# Fitting a minibinder to ribosome-binding factor A

This site on ribosome-binding factor A, from a Clostridia bacterium, posed a problem of mixed chemistry. Hydrophobic side chains on its strands and helices lay among charged and polar groups, so a binder had to cover greasy surface without leaving those groups stripped of water and unpaired. The starting design was a helical minibinder of 86 residues. Nothing here was measured: every structure and every outcome was computed.

Target sequence: MPNIDRVNSELQKHISEIIMHELRDPRLCGILTVIEVRTTNDLSYARVHVSYYGDEDKRKAVFDALKSSVNYIRRLLKTRVLLRNIPTLQIVEDTSAEYSVRISKIIDEATKNLKDDENI

Starting binder sequence: SPLKMFEAEAEQQYQIAKSDPKELEELIRVYRIAKRFLKRAAKAKSKKEKRRLLRRMKRRLRKYRLKYARYLADFAVKQLRALINQ

The predicted pose of the binder on its target:
């Protein structure tokens, strides 16, 4: 029995890889990051929170392209994750003002106990 | 900016790699090394110095071969080249 946290983690990983490597819509540009996936307990629906870094003028077109790709993404997920049901995906644009500041903090917090060996 | 592009790509790779300790360890090492080289290249006054930094960064990053760390390392090379060509 998969718990929902494991389901969300697996979906986040595989959706991210699909977005990076499998989408060919020419409107896609910049960097799209899957921040979080929230799946309902019955696996019917998953909200996929995505942030965008790139030209702000292109944001709408990028998210339109991503939203138009959800059925293709879901089809690929069926071959990549072992779940009793692959949820219908809803793209939710993450516009948090703290996003760009958090990239460095997340990495730095993950590394605070690592030995620093940097010779440039 | 190339440095901000690198930071965004690093977060993208972190969100994928964080569930695999071996992948995450190499990713973090690549991130720390590349970030310092990119910061220094952004401040460098000449294309000659930026090219020297590019060669040194490539050398330092050559040993990291796991999937997500390798991708970030190659992306860092791309960003440093963008700094050279601006």
């Amino acid at each position: 029995m998969p718990n929902i946290d494991r389901v969300n983690s697996e979906l986040q990983k595989h959706i991210s890889e699909i977005i990076m490597h499998e989408l060919r819509d020419p409107r896609l540009c910049g960097i799209l990051t899957v921040i979080e996936v929230r799946t309902t307990n019955d696996l019917s629906y998953a909200r996929v929170h995505v942030s965008y870094y790139g030209d702000e003028d292109k944001r709408k077109a990028v998210f339109d392209a991503l939203k138009s790709s959800v059925n293709y993404i879901r089809r690929l997920l069926k071959t990549r994750v072992l779940l009793r049901n692959i949820p219908t995906l809803q793209i939710v644009e993450d516009t948090s003002a703290e996003y760009s500041v958090r990239i460095s903090k997340i990495i730095d917090e993950a590394t605070k106990n690592l030995k620093d060996d940097e010779n440039i | 900016s190339p440095l901000k592009m690198f930071e965004a790509e690093a977060e993208q790779q972190y969100q994928i790699a964080k569930s695999d300790p071996k992948e995450l360890e190499e990713l973090i090492r690549v991130y720390r090394i590349a970030k310092r080289f990119l910061k220094r290249a952004a401040k460098a006054k000449s294309k000659k110095e930026k090219r020297r930094l590019l060669r040194r960064m490539k050398r330092r990053l050559r040993k990291y071969r796991l999937k997500y760390a390798r991708y970030l390392a190659d992306f860092a090379v791309k960003q440093l080249r963008a700094l050279i060509n601006q």

A script chose the edits, and each mutant was made from the parent, meaning the best design up to that point.

## 1. Ile16Val

Binder Ile16, in helix 1, rested against target Ser16 and Glu17. With Ile16Val, the binder ended up with about the same predicted affinity as before. The shorter valine met target Met20 instead, perhaps trading one modest contact for another. The parent kept isoleucine.

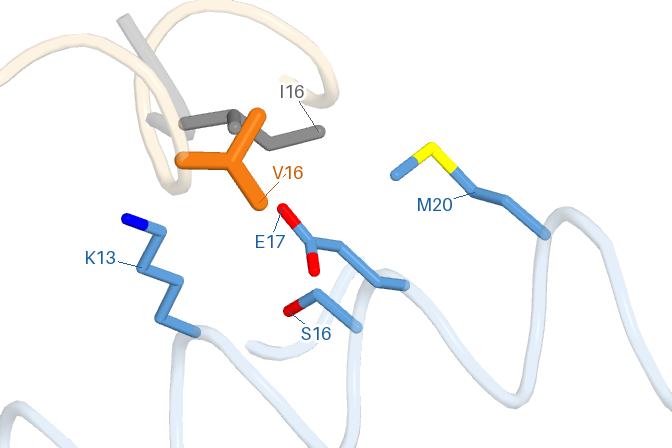
Ile16Val, with the old side chain in gray, the new one in orange, and target Lys13, Ser16, Glu17 and Met20 in blue. Only one of the repeated predictions is pictured each time, with dashes for its possible hydrogen bonds; some don't hold up in repeat predictions, and the text doesn't count them.

## 2. Lys4Met

Binder Lys4, early in helix 1, lay against target Tyr53. Lys4Met was predicted to be affinity-enhancing and was carried forward. Methionine met the same ring, and binder Glu11 gained a salt bridge to target Arg102. An uncharged, flexible side chain probably suited the aromatic surface better.

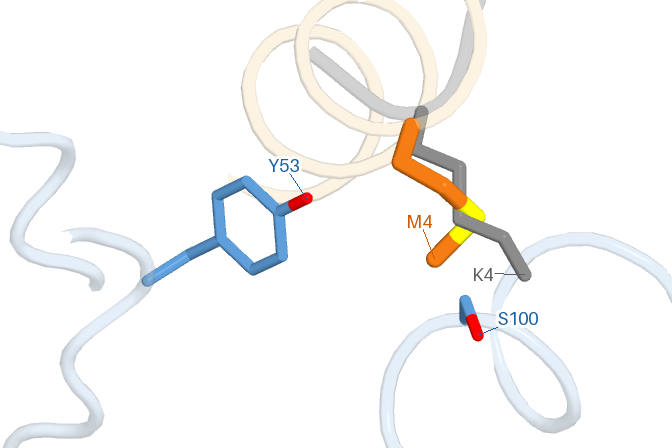
Lys4Met beside target Tyr53 and Ser100.

## 3. Glu9Phe and Gln15Phe

In helix 1, binder Glu9 only grazed target Ile31, while Gln15 hydrogen-bonded to target Gln12 and touched Thr33. For the mutant with Glu9Phe and Gln15Phe, predicted affinity rose, and it became the parent.

Phe9 settled against target Ile31, and Phe15 against target Thr33, Ile35 and Ile103. Binder Arg32 gained hydrogen bonds to target Thr111 and the Leu114 backbone, while binder Glu11 lost its salt bridge. Burying more hydrophobic surface plausibly outweighed the lost polar contacts, though neither edit could be credited alone.

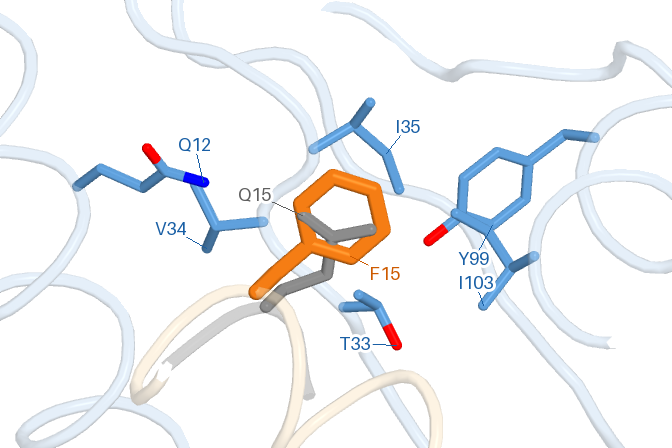
Gln15Phe among target Gln12, Thr33, Ile35 and Ile103.

## 4. Tyr71Arg

Binder Tyr71, in helix 4, leaned on target Met20 and His21 and hydrogen-bonded to the histidine. The model estimated that Tyr71Arg boosted binding, and the edit was kept. Arginine preserved the Met20 contact and the hydrogen bond, and added a salt bridge to target Glu17. That charge pairing was the likely gain.

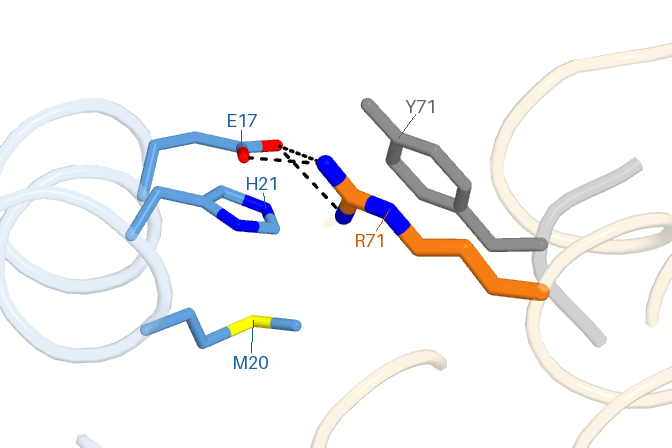
Tyr71Arg with target Glu17, Met20 and His21.

## 5. Tyr68Trp

Binder Tyr68, a turn away in helix 4, only brushed target Lys13 and Glu17. In the prediction, Tyr68Trp performed far worse than the parent and was dropped. Tryptophan pressed against target Glu17 and Met20, and binder Arg71 lost its salt bridge. The larger ring may have disrupted a charge pair worth more than the added packing.

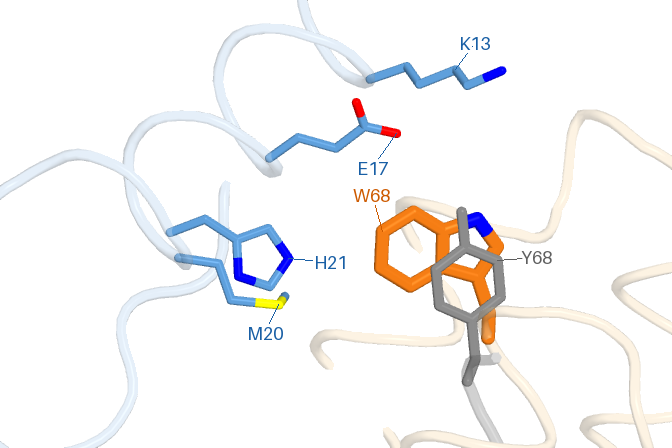
Tyr68Trp near target Lys13, Glu17, Met20 and His21.

## 6. Gln12Phe and Arg71Val

Binder Gln12, in helix 1, sat among target Met20, Ile31 and Thr33 and hydrogen-bonded to the Leu32 backbone. Binder Arg71 engaged target Glu17, Met20 and His21. With Gln12Phe and Arg71Val, predicted binding deteriorated sharply, and the parent stood.

The mutant could not be placed reliably on the target, so its contacts were unknown. Neither new side chain could supply the old polar bonds, a plausible cause that could not be assigned to either edit.

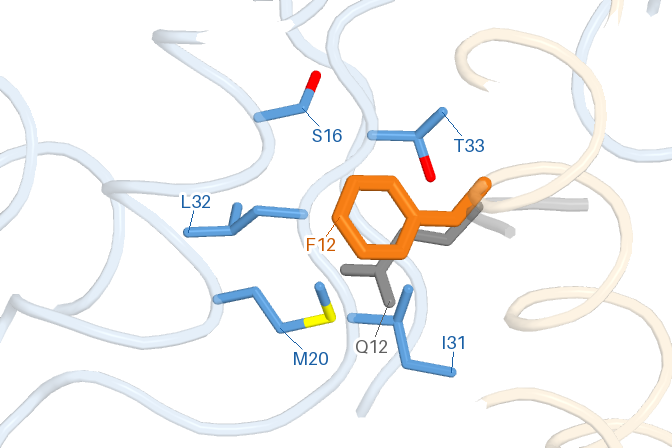
Gln12Phe with target Met20, Ile31, Leu32 and Thr33.

## 7. Glu7Lys

Binder Glu7, in helix 1, scarcely reached target Ser104. Glu7Lys left the binder with about the same computed affinity and was not kept. Lysine merely skimmed target Ile103, suggesting that charge mattered little at this peripheral position.

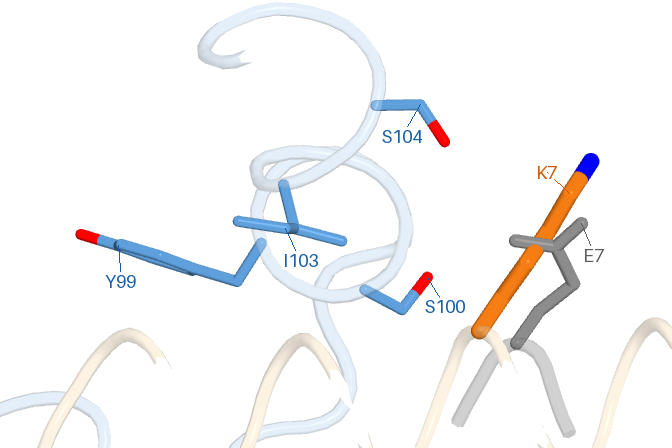
Glu7Lys near target Tyr99, Ser100, Ile103 and Ser104.

## 8. Met5Leu

Binder Met5, in helix 1, lay across target Ile31 and Tyr53. Met5Leu was modelled as affinity-neutral, so methionine stayed. Leucine held only Tyr53, and binder Ala8 also lost touch with Ile31. Binder Phe9 may have covered that isoleucine well enough to compensate.

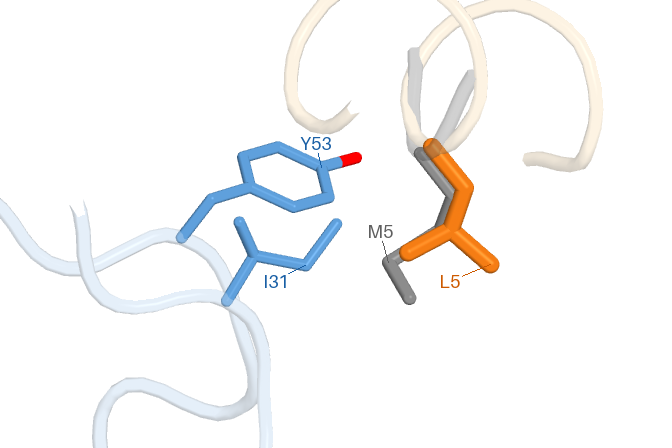
Met5Leu beside target Ile31 and Tyr53.

## 9. Arg71Phe and Phe75Trp

In helix 4, binder Arg71 paired with target Glu17 and contacted Met20 and His21, while Phe75 just reached target Ile31. With Arg71Phe and Phe75Trp, predicted affinity fell, and neither was retained. Phe71 lay against Met20 and His21 without the polar bonds, and Trp75 remained marginal. The lost bonds were the likelier cause, although the edits were not separated.

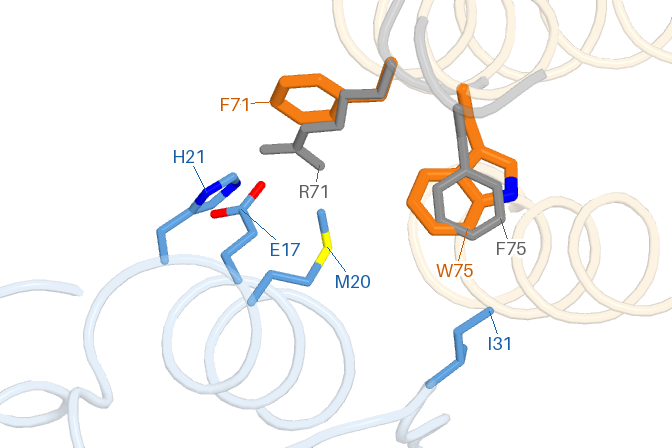
Arg71Phe and Phe75Trp with target Glu17, Met20, His21 and Ile31.

## 10. Tyr31Thr

Binder Tyr31, in helix 2, covered target Ile107. The model estimated that Tyr31Thr diminished binding, so tyrosine stayed. Threonine made no lasting target contact, and binder Arg71 lost its hydrogen bond to target His21. New contacts elsewhere, including binder Tyr14 with target Ile107, apparently could not make up for the missing ring.

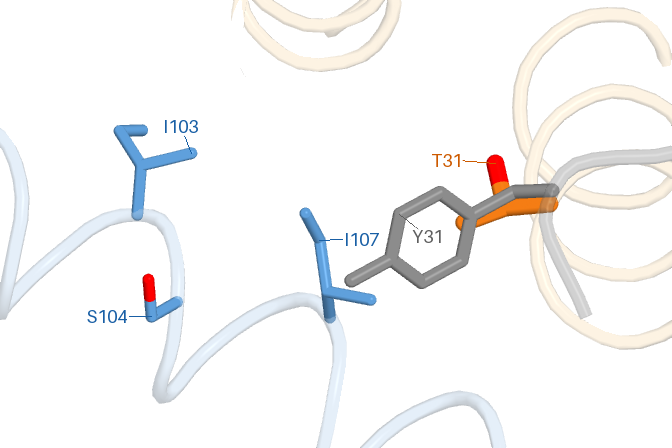
Tyr31Thr near target Ile103, Ser104 and Ile107.

## 11. Glu7Gln

Glu7Gln removed the charge from binder Glu7, which lay at the fringe of target Ser104. The mutant was predicted to perform on par with the parent and was set aside. Glutamine touched target Ser100 to no evident benefit, again suggesting a tolerant position.

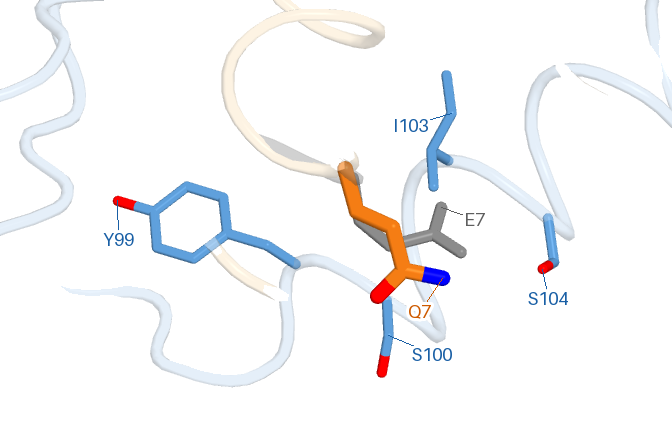
Glu7Gln with target Tyr99, Ser100, Ile103 and Ser104.

## 12. Ser19His

Binder Ser19, in the loop after helix 1, made glancing contact with target Ser9. With Ser19His, predicted binding held steady, and serine stayed. Histidine met Ser9 and hydrogen-bonded to target Gln12, while binder Ile16 reached target Lys13. The new bond may have been worth little more than the bonds to water it replaced.

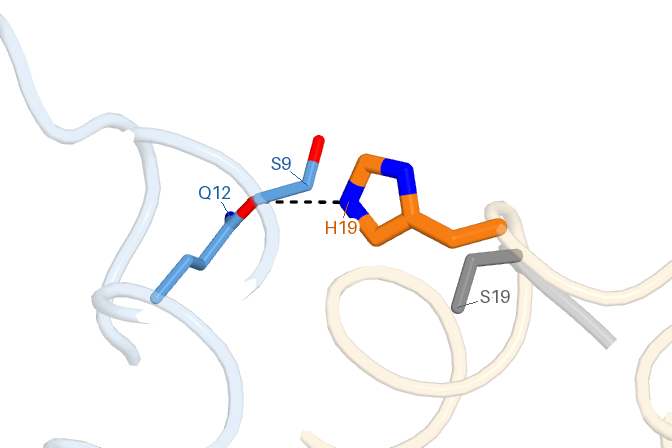
Ser19His beside target Ser9 and Gln12.

## 13. Gln12His and Ser19Tyr

Binder Gln12 bonded to the target's Leu32 backbone, while Ser19 hardly met target Ser9. With Gln12His and Ser19Tyr, the binder ended up with far weaker predicted binding, and both were discarded.

His12 fitted against target Ser16, Met20 and Thr33 but lacked the backbone bond. Tyr19 made the same contacts that histidine had made there without penalty. That pointed toward binder position 12, though Ser19Tyr was never tested alone.

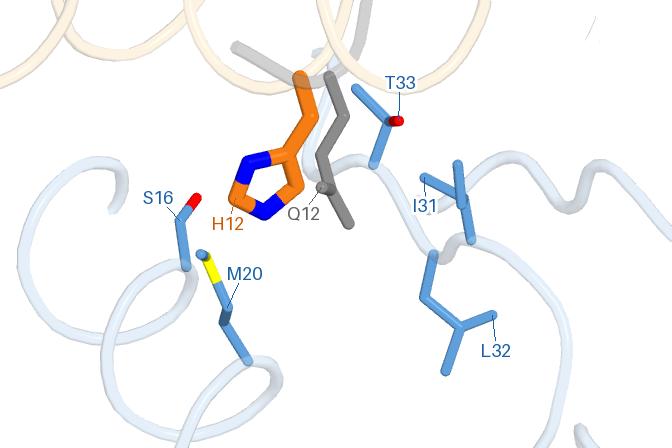
Gln12His among target Ser16, Met20, Leu32 and Thr33.

## 14. Tyr14Trp and Arg71His

Binder Tyr14, in helix 1, rested on target Ile103, and Arg71 spanned target Glu17, Met20 and His21. Together, Tyr14Trp and Arg71His were computed to be affinity-reducing and were not kept. Trp14 extended to target Ile106 as well, but His71 lost the polar bonds and only grazed Met20 and His21. Histidine probably lacked arginine's reach and charge, although a cost from tryptophan could not be excluded.

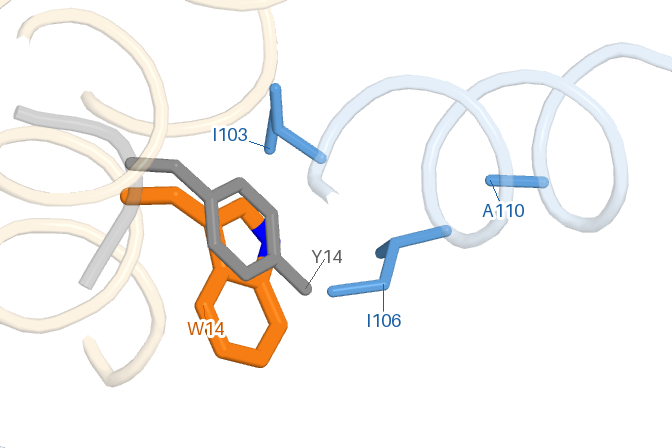
Tyr14Trp with target Ile103, Ile106 and Ala110.

## 15. Arg29Ile

Binder Arg29, in helix 2, had no persistent partner on the target. For Arg29Ile, predicted affinity stayed level, and the parent was unchanged. Isoleucine found no partner either, consistent with a position outside the interface.

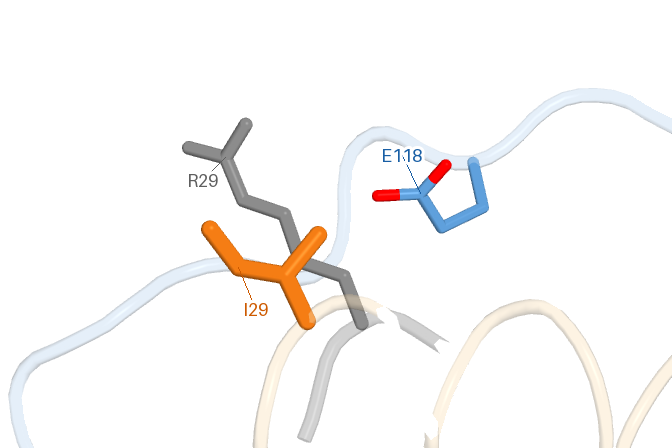
Arg29Ile shown with target Glu118.

## 16. Ala10Ile

Binder Ala10, in helix 1, did not consistently touch the target. The model estimated that Ala10Ile weakened binding, so alanine stayed. Isoleucine brushed target Ser104 and Ile107, and contacts appeared elsewhere, including a salt bridge from binder Arg32 to target Asp116. These contacts did not explain the decline.

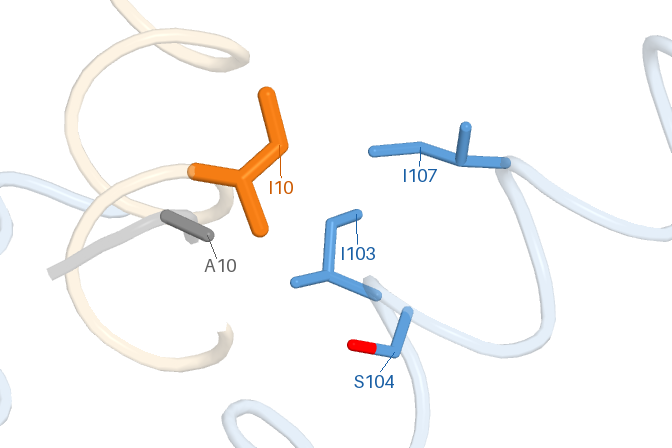
Ala10Ile near target Ile103, Ser104 and Ile107.

## 17. Met4Phe and Ile28His

Binder Met4 lay against target Tyr53, and Ile28, in helix 2, against target Thr111. The mutant with Met4Phe and Ile28His was predicted to perform far worse than the parent and was rejected. Both positions kept their partners, so the contacts offered no clear explanation. A rigid ring at position 4 or a partly buried polar group at 28 might have been responsible.

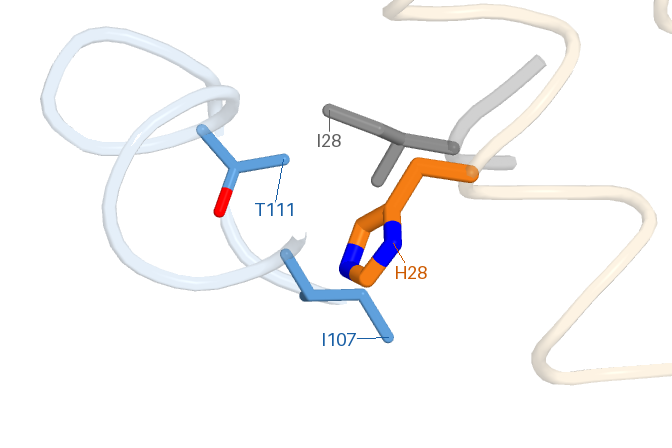
Ile28His beside target Ile107 and Thr111.

## What this target wanted

The best design came from mutant 4 and carried Lys4Met, Glu9Phe, Gln15Phe and Tyr71Arg. It was predicted to bind far better than the start, with a confidently modelled interface.

Final binder sequence: SPLMMFEAFAEQQYFIAKSDPKELEELIRVYRIAKRFLKRAAKAKSKKEKRRLLRRMKRRLRKYRLKYARRLADFAVKQLRALINQ

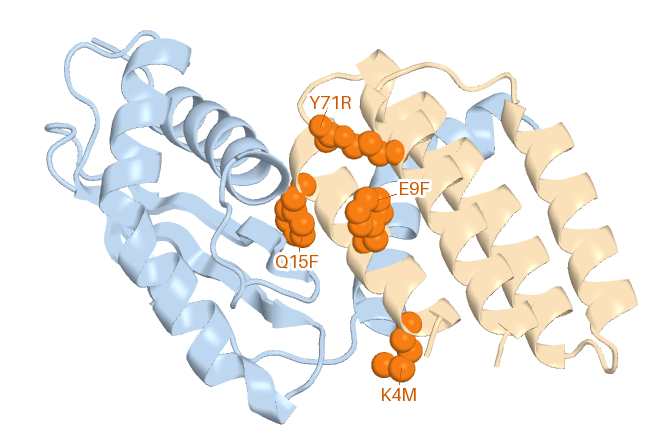
The final complex, with the target in pale blue, the binder in pale orange, and side chains differing from the start as orange spheres.

The predictions favored a largely hydrophobic face on binder helix 1. Met4, Met5, Ala8 and Phe9 covered the target's Ile31 and Tyr53 patch, and Phe15 covered target Thr33 and Ile35. Within that face, binder Gln12 supplied an amide for the target's Leu32 backbone. Along the target's last helix, binder Glu11 and Tyr14 met Ile103, the large ring of binder Tyr31 reached Ile107, and binder Ile28 and Arg32 held Thr111. Near target Glu17, long cationic side chains appeared to suit best: binder Lys67 and Arg71 both formed salt bridges, and Arg71 also bonded to target His21.

The predictions disfavored tryptophan at binder position 68, isoleucine at 10 and threonine at 31. They also went against Met4Phe with Ile28His, and against every mutant replacing Gln12 or Arg71, though all of those carried a second edit. Single edits at binder positions 5, 7, 16, 19 and 29 made little difference. Overall, the predictions favored covering the hydrophobic patches while preserving the backbone hydrogen bond and the charge pairing beside them.